Minibinder variants against a Methylophilaceae FAS1 domain-containing protein

The target was a FAS1 domain-containing protein from Methylophilaceae, and its site combined a helix with nearby loops.

Target sequence: MKHKVVFAALLAAMGLSTSAFADNLLEVMDTDGGFKTMLAAIKKAGLEDQFKSAGPMTVFAPTDFAFQAMPKDKLDKLMNDKEALKKVLLLHVINAKVTKADVDAGKVKTMEGENVSLSVNEGIKIDNVPVVGQGINADNGVIHAMTAVLLPKS

Starting 74-residue minibinder: MSELEKKLAKLDTADEMVEYIDENFDDFMEEYGSLEAIAELFIKHARAKGQEEKAFEGLNRLVEIYNEYLRRRQ

Modelled complex:
């Protein structure tokens, strides 16, 4: 029957369209539920497009617990200073996949422009903060949770 | 409430809670399924004991324990 053939072709086209259905870094953080403060910060800093579509990126994402560990007055000040917030957020982003050469060098350059130290002796550490070794994969990168917020050295 | 959570709830300090989680980490992973769920449980009970500040310090140790667990499983 001709209607069945048309439906099969339409479903095949819809299947091809759904291949672009994979979650970006922003969507993965939202689905996880442990990055609410990071998501709010990304929106306040105007960096949503960076996390939706740029990549490949490696994101060392502070959890909500990491933000809760900050003194409240420091966190409030940071969240109300858009340019400082942008710098802090970009300090957590590598605009590449981290390589063995980066590990051997013991450092990697962030999108903020500063280097962070990188150690793998007893698990992965960024500036001596351990990160979750099993990343959360997204379309355009990978997220490694961490329990502290990195701040610019100045 | 699981037996793991009942025992955790009886401990008075964040350090004791981390030690108990470390000693039983395979069971915690089997019961709760993720580091995030275990960390939420840990903070919840540490907060109830007035140990929240120590618990944030203990999260680094939980990440190390989890990374060791992943290495054993690979």
């Amino acid at each position: 029957m001709k209607h069945k053939v048309v439906f099969a072709a339409l479903l095949a086209a819809m299947g091809l369209s759904t291949s672009a259905f994979a979650d970006n870094l922003l969507e993965v953080m939202d689905t996880d539920g442990g990055f609410k403060t990071m998501l709010a910060a990304i929106k306040k800093a105007g960096l949503e497009d960076q996390f939706k579509s740029a990549g490949p990126m490696t994101v060392f994402a502070p959890t909500d617990f990491a933000f809760q560990a900050m003194p409240k007055d420091k966190l409030d000040k940071l969240m109300n200073d858009k340019e400082a917030l942008k710098k802090v957020l970009l300090l957590h982003v590598i605009n590449a996949k981290v390589t063995k050469a980066d590990v051997d060098a013991g450092k990697v350059k962030t999108m903020e422009g500063e280097n962070v130290s990188l150690s793998v002796n007893e698990g992965i550490k960024i500036d001596n903060v351990p990160v979750v070794g099993q990343g959360i994969n997204a379309d355009n990168g990978v997220i490694h949770a961490m329990t502290a917020v990195l701040l610019p050295k100045s | 409430m699981s037996e793991l959570e009942k025992k955790l709830a009886k401990l008075d300090t964040a350090d004791e809670m981390v030690e108990y989680i470390d000693e039983n980490f395979d069971d915690f992973m089997e019961e709760y399924g993720s580091l995030e769920a275990i960390a939420e449980l840990f903070i919840k009970h540490a907060r109830a004991k007035g140990q929240e500040e120590k618990a944030f310090e203990g999260l680094n140790r939980l990440v190390e324990i989890y990374n060791e667990y992943l290495r054993r499983r690979q």

The target helix presented D64, F65, Q68 and A69, while the loops supplied P130 through Q134, T147 and A148. The binder faced them with helices 3 and 4. All structures and binding outcomes here were computed, and none came from an assay. Each mutant of the binder was made from, and compared with, the best design so far, termed the baseline.

1. N to F at position 60 seemed to diminish predicted affinity greatly. On helix 4, N60 had rested against target P130 and hydrogen-bonded to target T147. The mutant could not be placed reliably, perhaps because phenylalanine is bulkier and cannot form that bond.

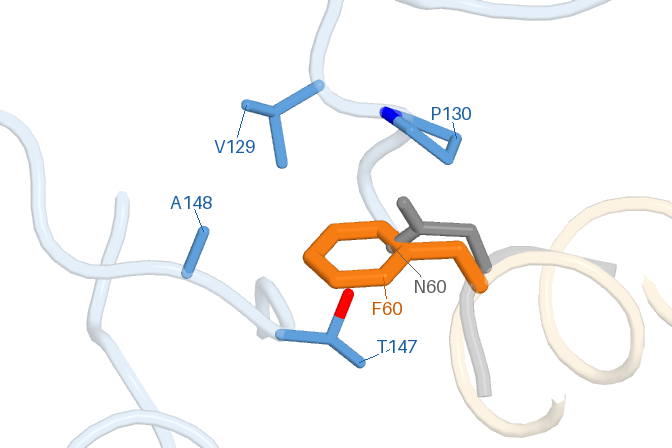
N to F at position 60, overlaid on the earlier pose near target P130 and T147, with the old side chain gray, the new orange and target residues blue. Dashes in these pictures mark polar contacts in a single prediction; the discussion ignores those that don't recur across predictions.

2. The binder with E to Q at position 36, V to A at position 63 and E to I at position 64 was predicted to grip the target far more tightly, and became the baseline. E36 had lain near the like-charged target D32. In a shifted pose, Q36 contacted target D64 and F65 and hydrogen-bonded to Q68 and the F65 backbone. A63 kept target P130 but gave up V131 and V132, and I64 forfeited a salt bridge to target K125. Binder L35 newly reached target F65 and V132. This mutant alone could not apportion credit among the mutations.

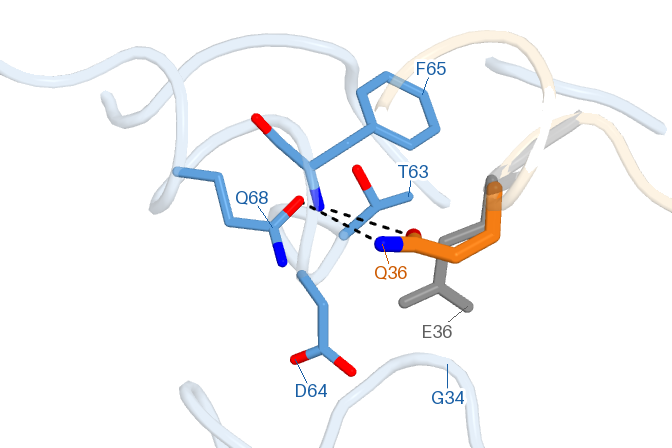
E to Q at position 36 near target D64, F65 and Q68, with the old binder overlaid on the new pose.

3. The mutation modeled next, E to V at position 40, appeared to impair binding. E40, on helix 3, had lain against target Q68 and hydrogen-bonded to it. Valine only grazed target F65 and Q68, suggesting that the longer, polar side chain was useful here.

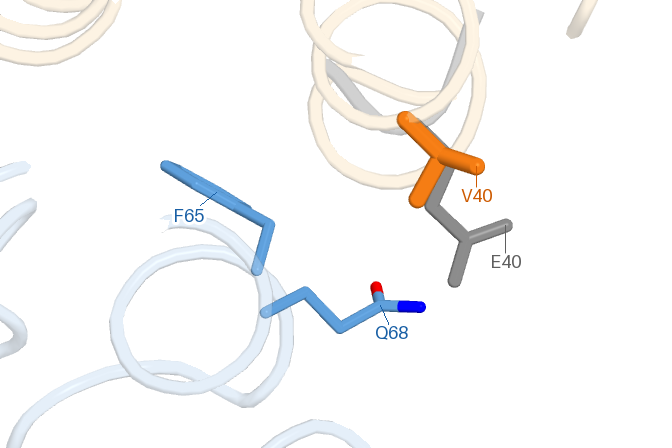
E to V at position 40, with target F65 and Q68.

4. With R to Q at position 47, A to S at position 63 and N to Q at position 67, the predicted interaction suffered severely, and no dependable pose emerged. R47 had hydrogen-bonded to the target backbone at Q68 and M70, as had N67 at V131 and G133, while A63 had contacted target P130. Altered side-chain lengths may have broken those bonds, but no single mutation could be blamed.

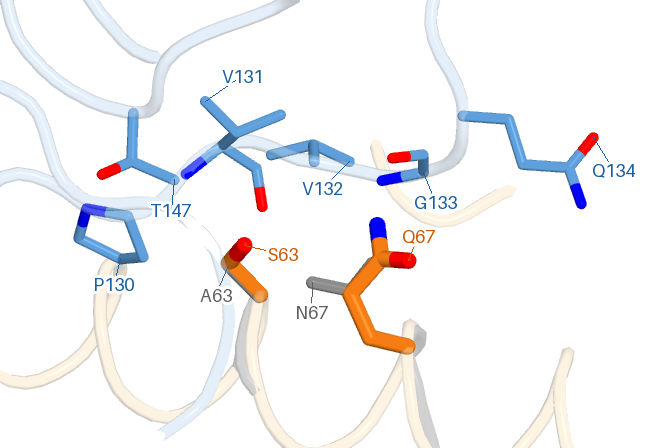
A to S at position 63 and N to Q at position 67, overlaid on the earlier pose near target P130 through Q134.

5. The computed outcome of Q to T at position 36 was a large loss of target engagement, with the pose left uncertain. Threonine is polar but short and branched, and probably could not reproduce glutamine's hydrogen bonds to target Q68 and the F65 backbone.

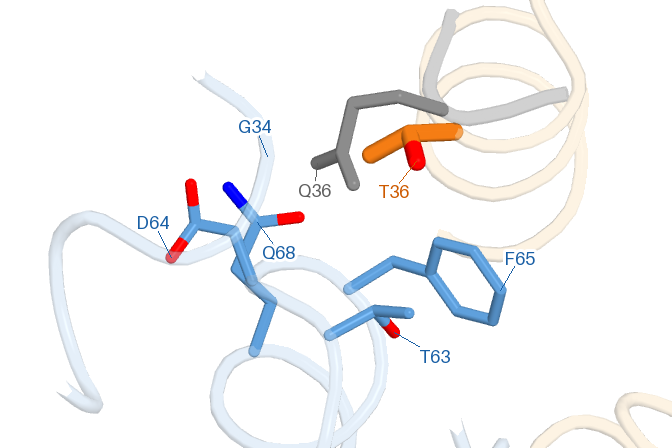
Q to T at position 36, overlaid on the earlier pose near target D64, F65 and Q68.

6. L to Y at position 59 strongly disfavored predicted binding. Tyrosine kept leucine's contact with target F65, added T147 and hydrogen-bonded to target T63. However, binder L35 and Q36 both lost hold of F65, so the larger ring may have gained its contacts at their expense.

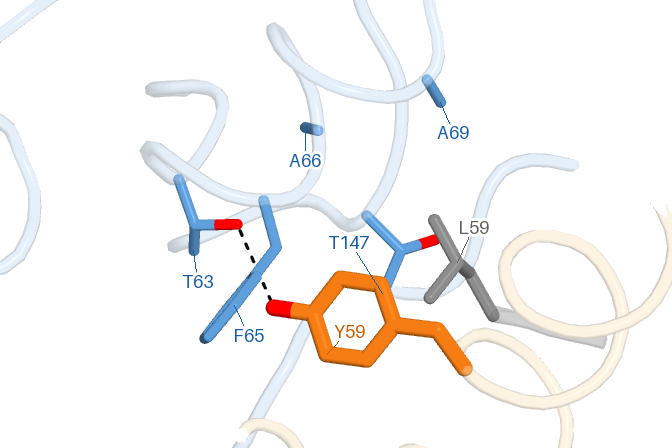
L to Y at position 59, with target T63, F65 and T147.

7. A to D at position 39 seemed to diminish predicted affinity sharply, and gave no credible pose. The methyl group of A39 had sat against target F65. Aspartate presumably introduced a charge that was costly to bury beside the aromatic ring.

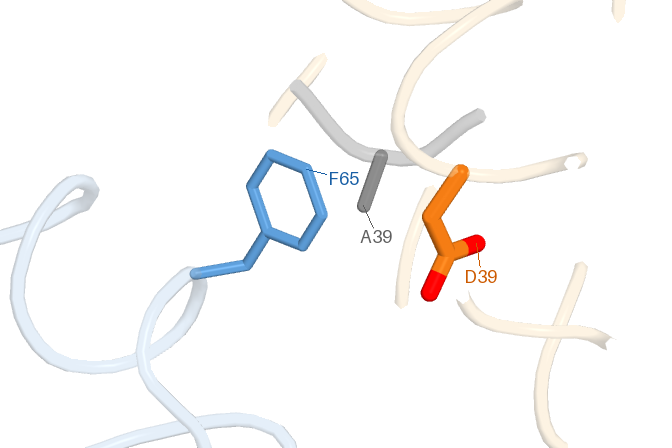
A to D at position 39, with target F65.

8. The form with L to F at position 35 was predicted to grip the target far less tightly. Like leucine, phenylalanine contacted target F65 and V132, but binder Q36 lost its bond to the F65 backbone and binder E40 parted from target Q68. The extra bulk may have unsettled helix 3.

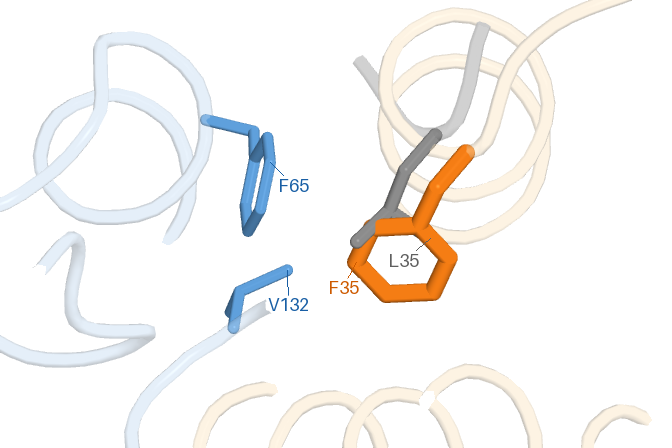
L to F at position 35, with target F65 and V132.

9. When modeled, F to Q at position 56 appeared to enhance binding, and it entered the baseline. F56 had leaned on target A69. Glutamine instead hydrogen-bonded to the backbone of target T147 and contacted A148, while binder I43 gained contact with target Q68. An amide probably suited this loop backbone better than a nonpolar ring.

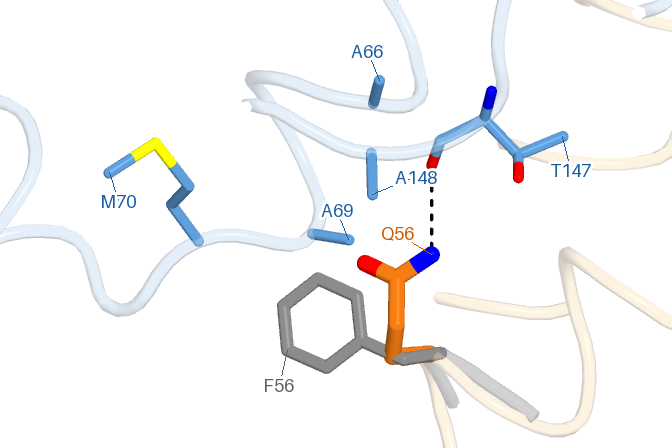
F to Q at position 56, with target A69, T147 and A148.

10. With A to V at position 63, the predicted interaction suffered greatly. Alanine had only brushed target P130, V132 and T147, whereas the restored valine pressed on all of them and on F65. The added contacts probably reflected crowding, and the result supported a contribution from alanine in mutant 2.

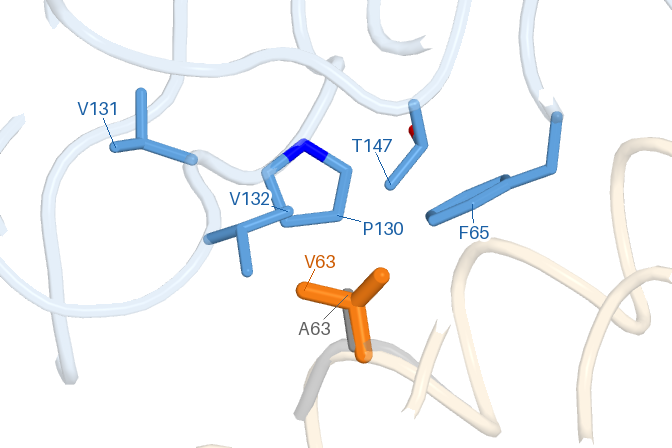
A to V at position 63, with target F65, P130, V132 and T147.

11. The predicted outcome of N to L at position 67 was a large loss of engagement, without a trustworthy pose. Leucine is close to asparagine in size but lacks its amide, which pointed to the hydrogen bonds with the target backbone at V131 and G133 as the missing feature.

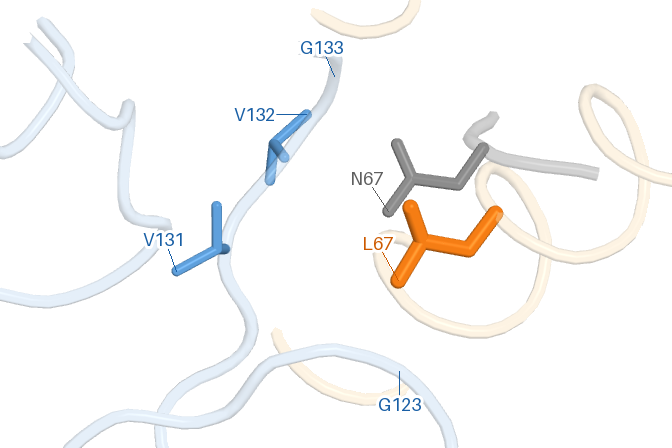
N to L at position 67, with target V131, V132 and G133.

12. Q to E at position 36 disfavored predicted binding. Glutamate still touched target F65, but lost the bond to its backbone and brought negative charge near target D64. Binder E40 also lost target Q68. This reversal suggested that the neutral amide, which can donate hydrogen bonds, had also helped mutant 2.

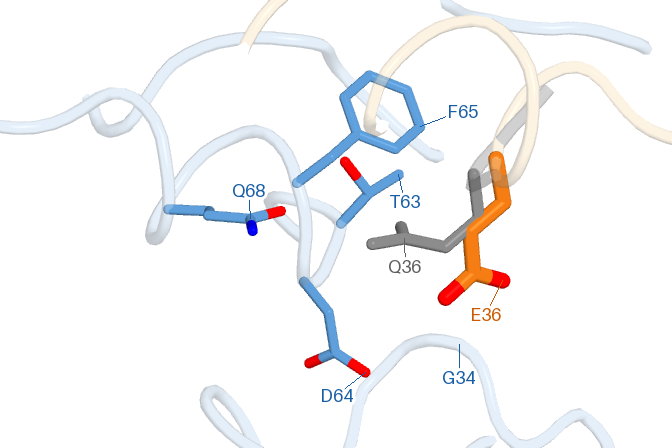
Q to E at position 36, with target D64, F65 and Q68.

13. N to K at position 67 seemed to diminish computed affinity greatly, leaving the binder's placement unresolved. Lysine can donate hydrogen bonds, but its long, charged side chain probably could not match asparagine's fit to the backbone of target V131 and G133.

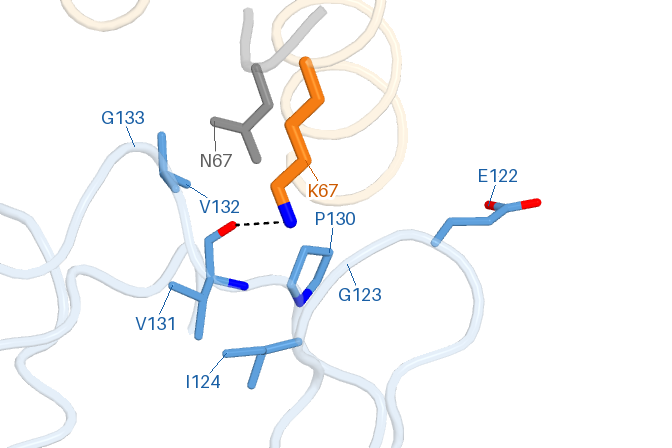
N to K at position 67, with target E122, V131 and G133.

14. The form with A to L at position 55 was predicted to grip the target more tightly, and became the baseline. A55, on helix 4, had made no consistent target contact, and leucine only skimmed target A69. So marginal a contact did not clearly explain the gain.

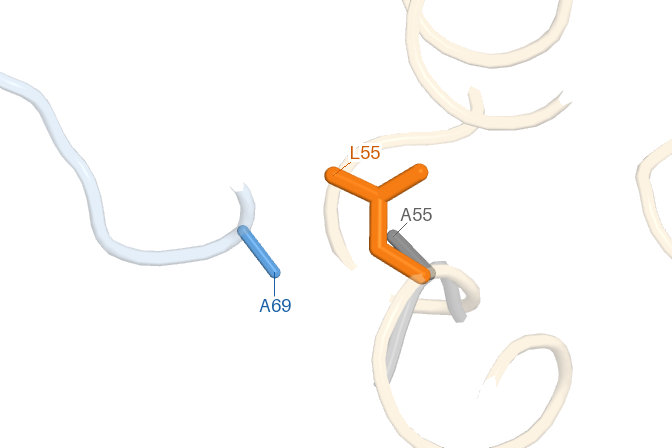
A to L at position 55, with target A69.

15. In the model, I to M at position 43 appeared to leave binding about the same, and isoleucine was retained. Methionine kept the contacts with target Q68 and A69 and added F65, but binder R47 lost its bond to the target M70 backbone. These changes may have offset each other.

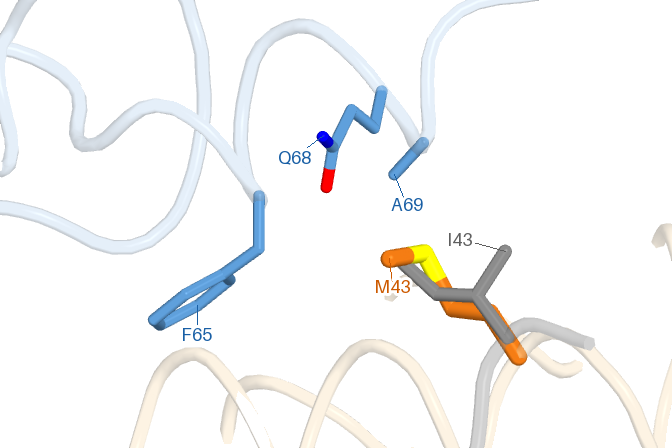
I to M at position 43, with target F65, Q68 and A69.

16. With L to Y at position 35, the predicted interaction suffered heavily. Tyrosine kept target V132 but lost F65, and binder Q36 lost its hydrogen bonds to target F65 and Q68. New contacts by binder E40 and Y66 did not compensate. As in mutant 8, an aromatic ring seemed too bulky here.

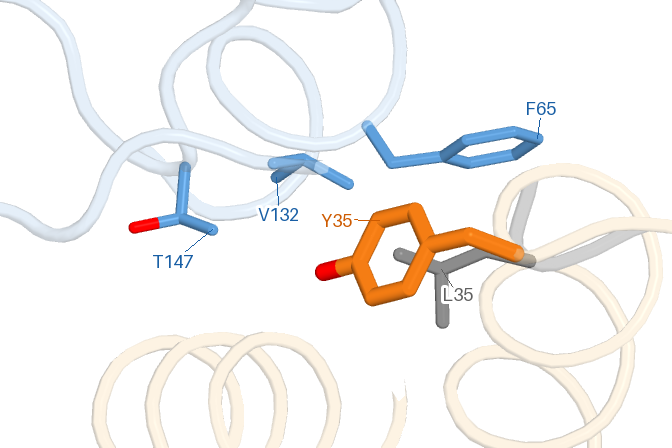
L to Y at position 35, with target F65, V132 and T147.

17. The computed outcome of A to Q at position 63 was a large loss of engagement. Glutamine kept target P130 and added T147, but binder L35 lost target V132, and binder Q36 lost its contact with target D64 and bond to Q68. Together with the valine result, this implied little spare room.

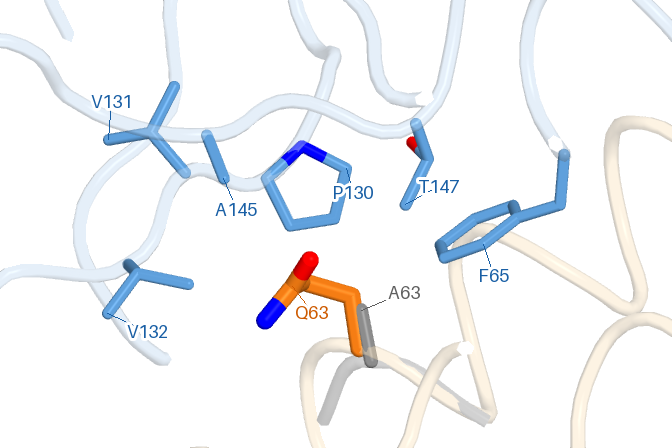
A to Q at position 63, with target P130, V132 and T147.

18. Q to I at position 36, E to S at position 40 and N to I at position 67 together strongly disfavored predicted binding, and yielded no reliable pose. The replaced residues had all hydrogen-bonded to the target. Isoleucine side chains cannot do so, and serine may have fallen short of target Q68, although the individual effects were not separable.

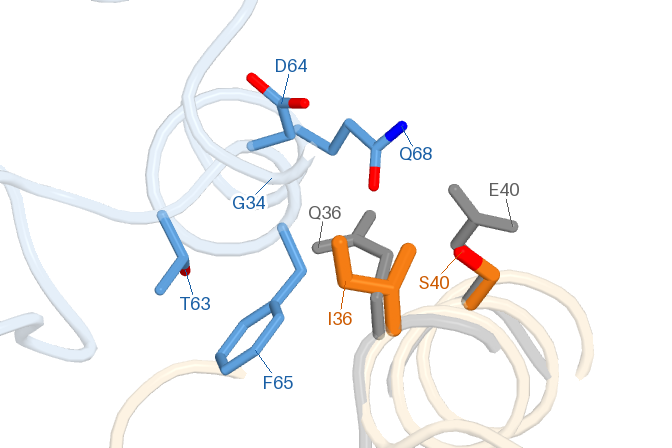
Q to I at position 36 and E to S at position 40, overlaid on the earlier pose near target D64, F65 and Q68.

The best design was mutant 14, predicted to bind far better than the start and modeled with a confident interface. It carried E to Q at position 36, A to L at position 55, F to Q at position 56, V to A at position 63 and E to I at position 64, the last never tested alone.

Final sequence: MSELEKKLAKLDTADEMVEYIDENFDDFMEEYGSLQAIAELFIKHARAKGQEEKLQEGLNRLAIIYNEYLRRRQ

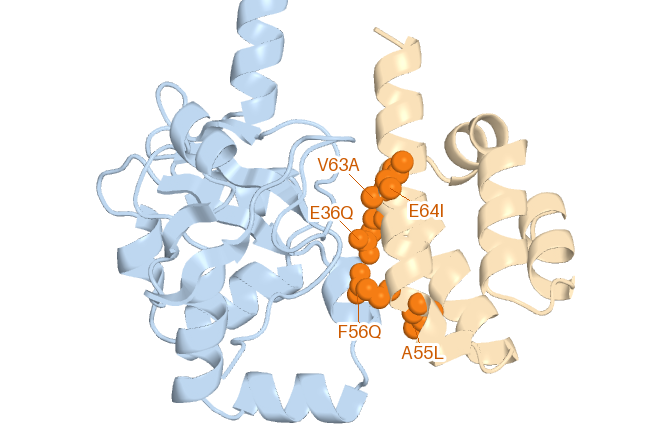
The final complex, with the target pale blue, the binder pale orange and side chains differing from the start as orange spheres.

The predictions favored a binder that surrounded target F65 with aliphatic side chains (L35, A39 and L59) and kept a small alanine at position 63, facing target P130. Around this core they favored hydrogen-bonding groups of suitable length: Q36 and E40 toward the target helix, Q56 and N60 toward target T147, and N67 toward the target backbone at V131 and G133. Binder R47 also bonded to target backbone but was never varied alone. Leucine was preferred to alanine at position 55, and position 43 accepted isoleucine or methionine. The predictions argued against aromatic rings at positions 35, 59 and 60, negative charge at 36 and 39, threonine at 36, valine at 40, larger residues at 63, and replacement of N67.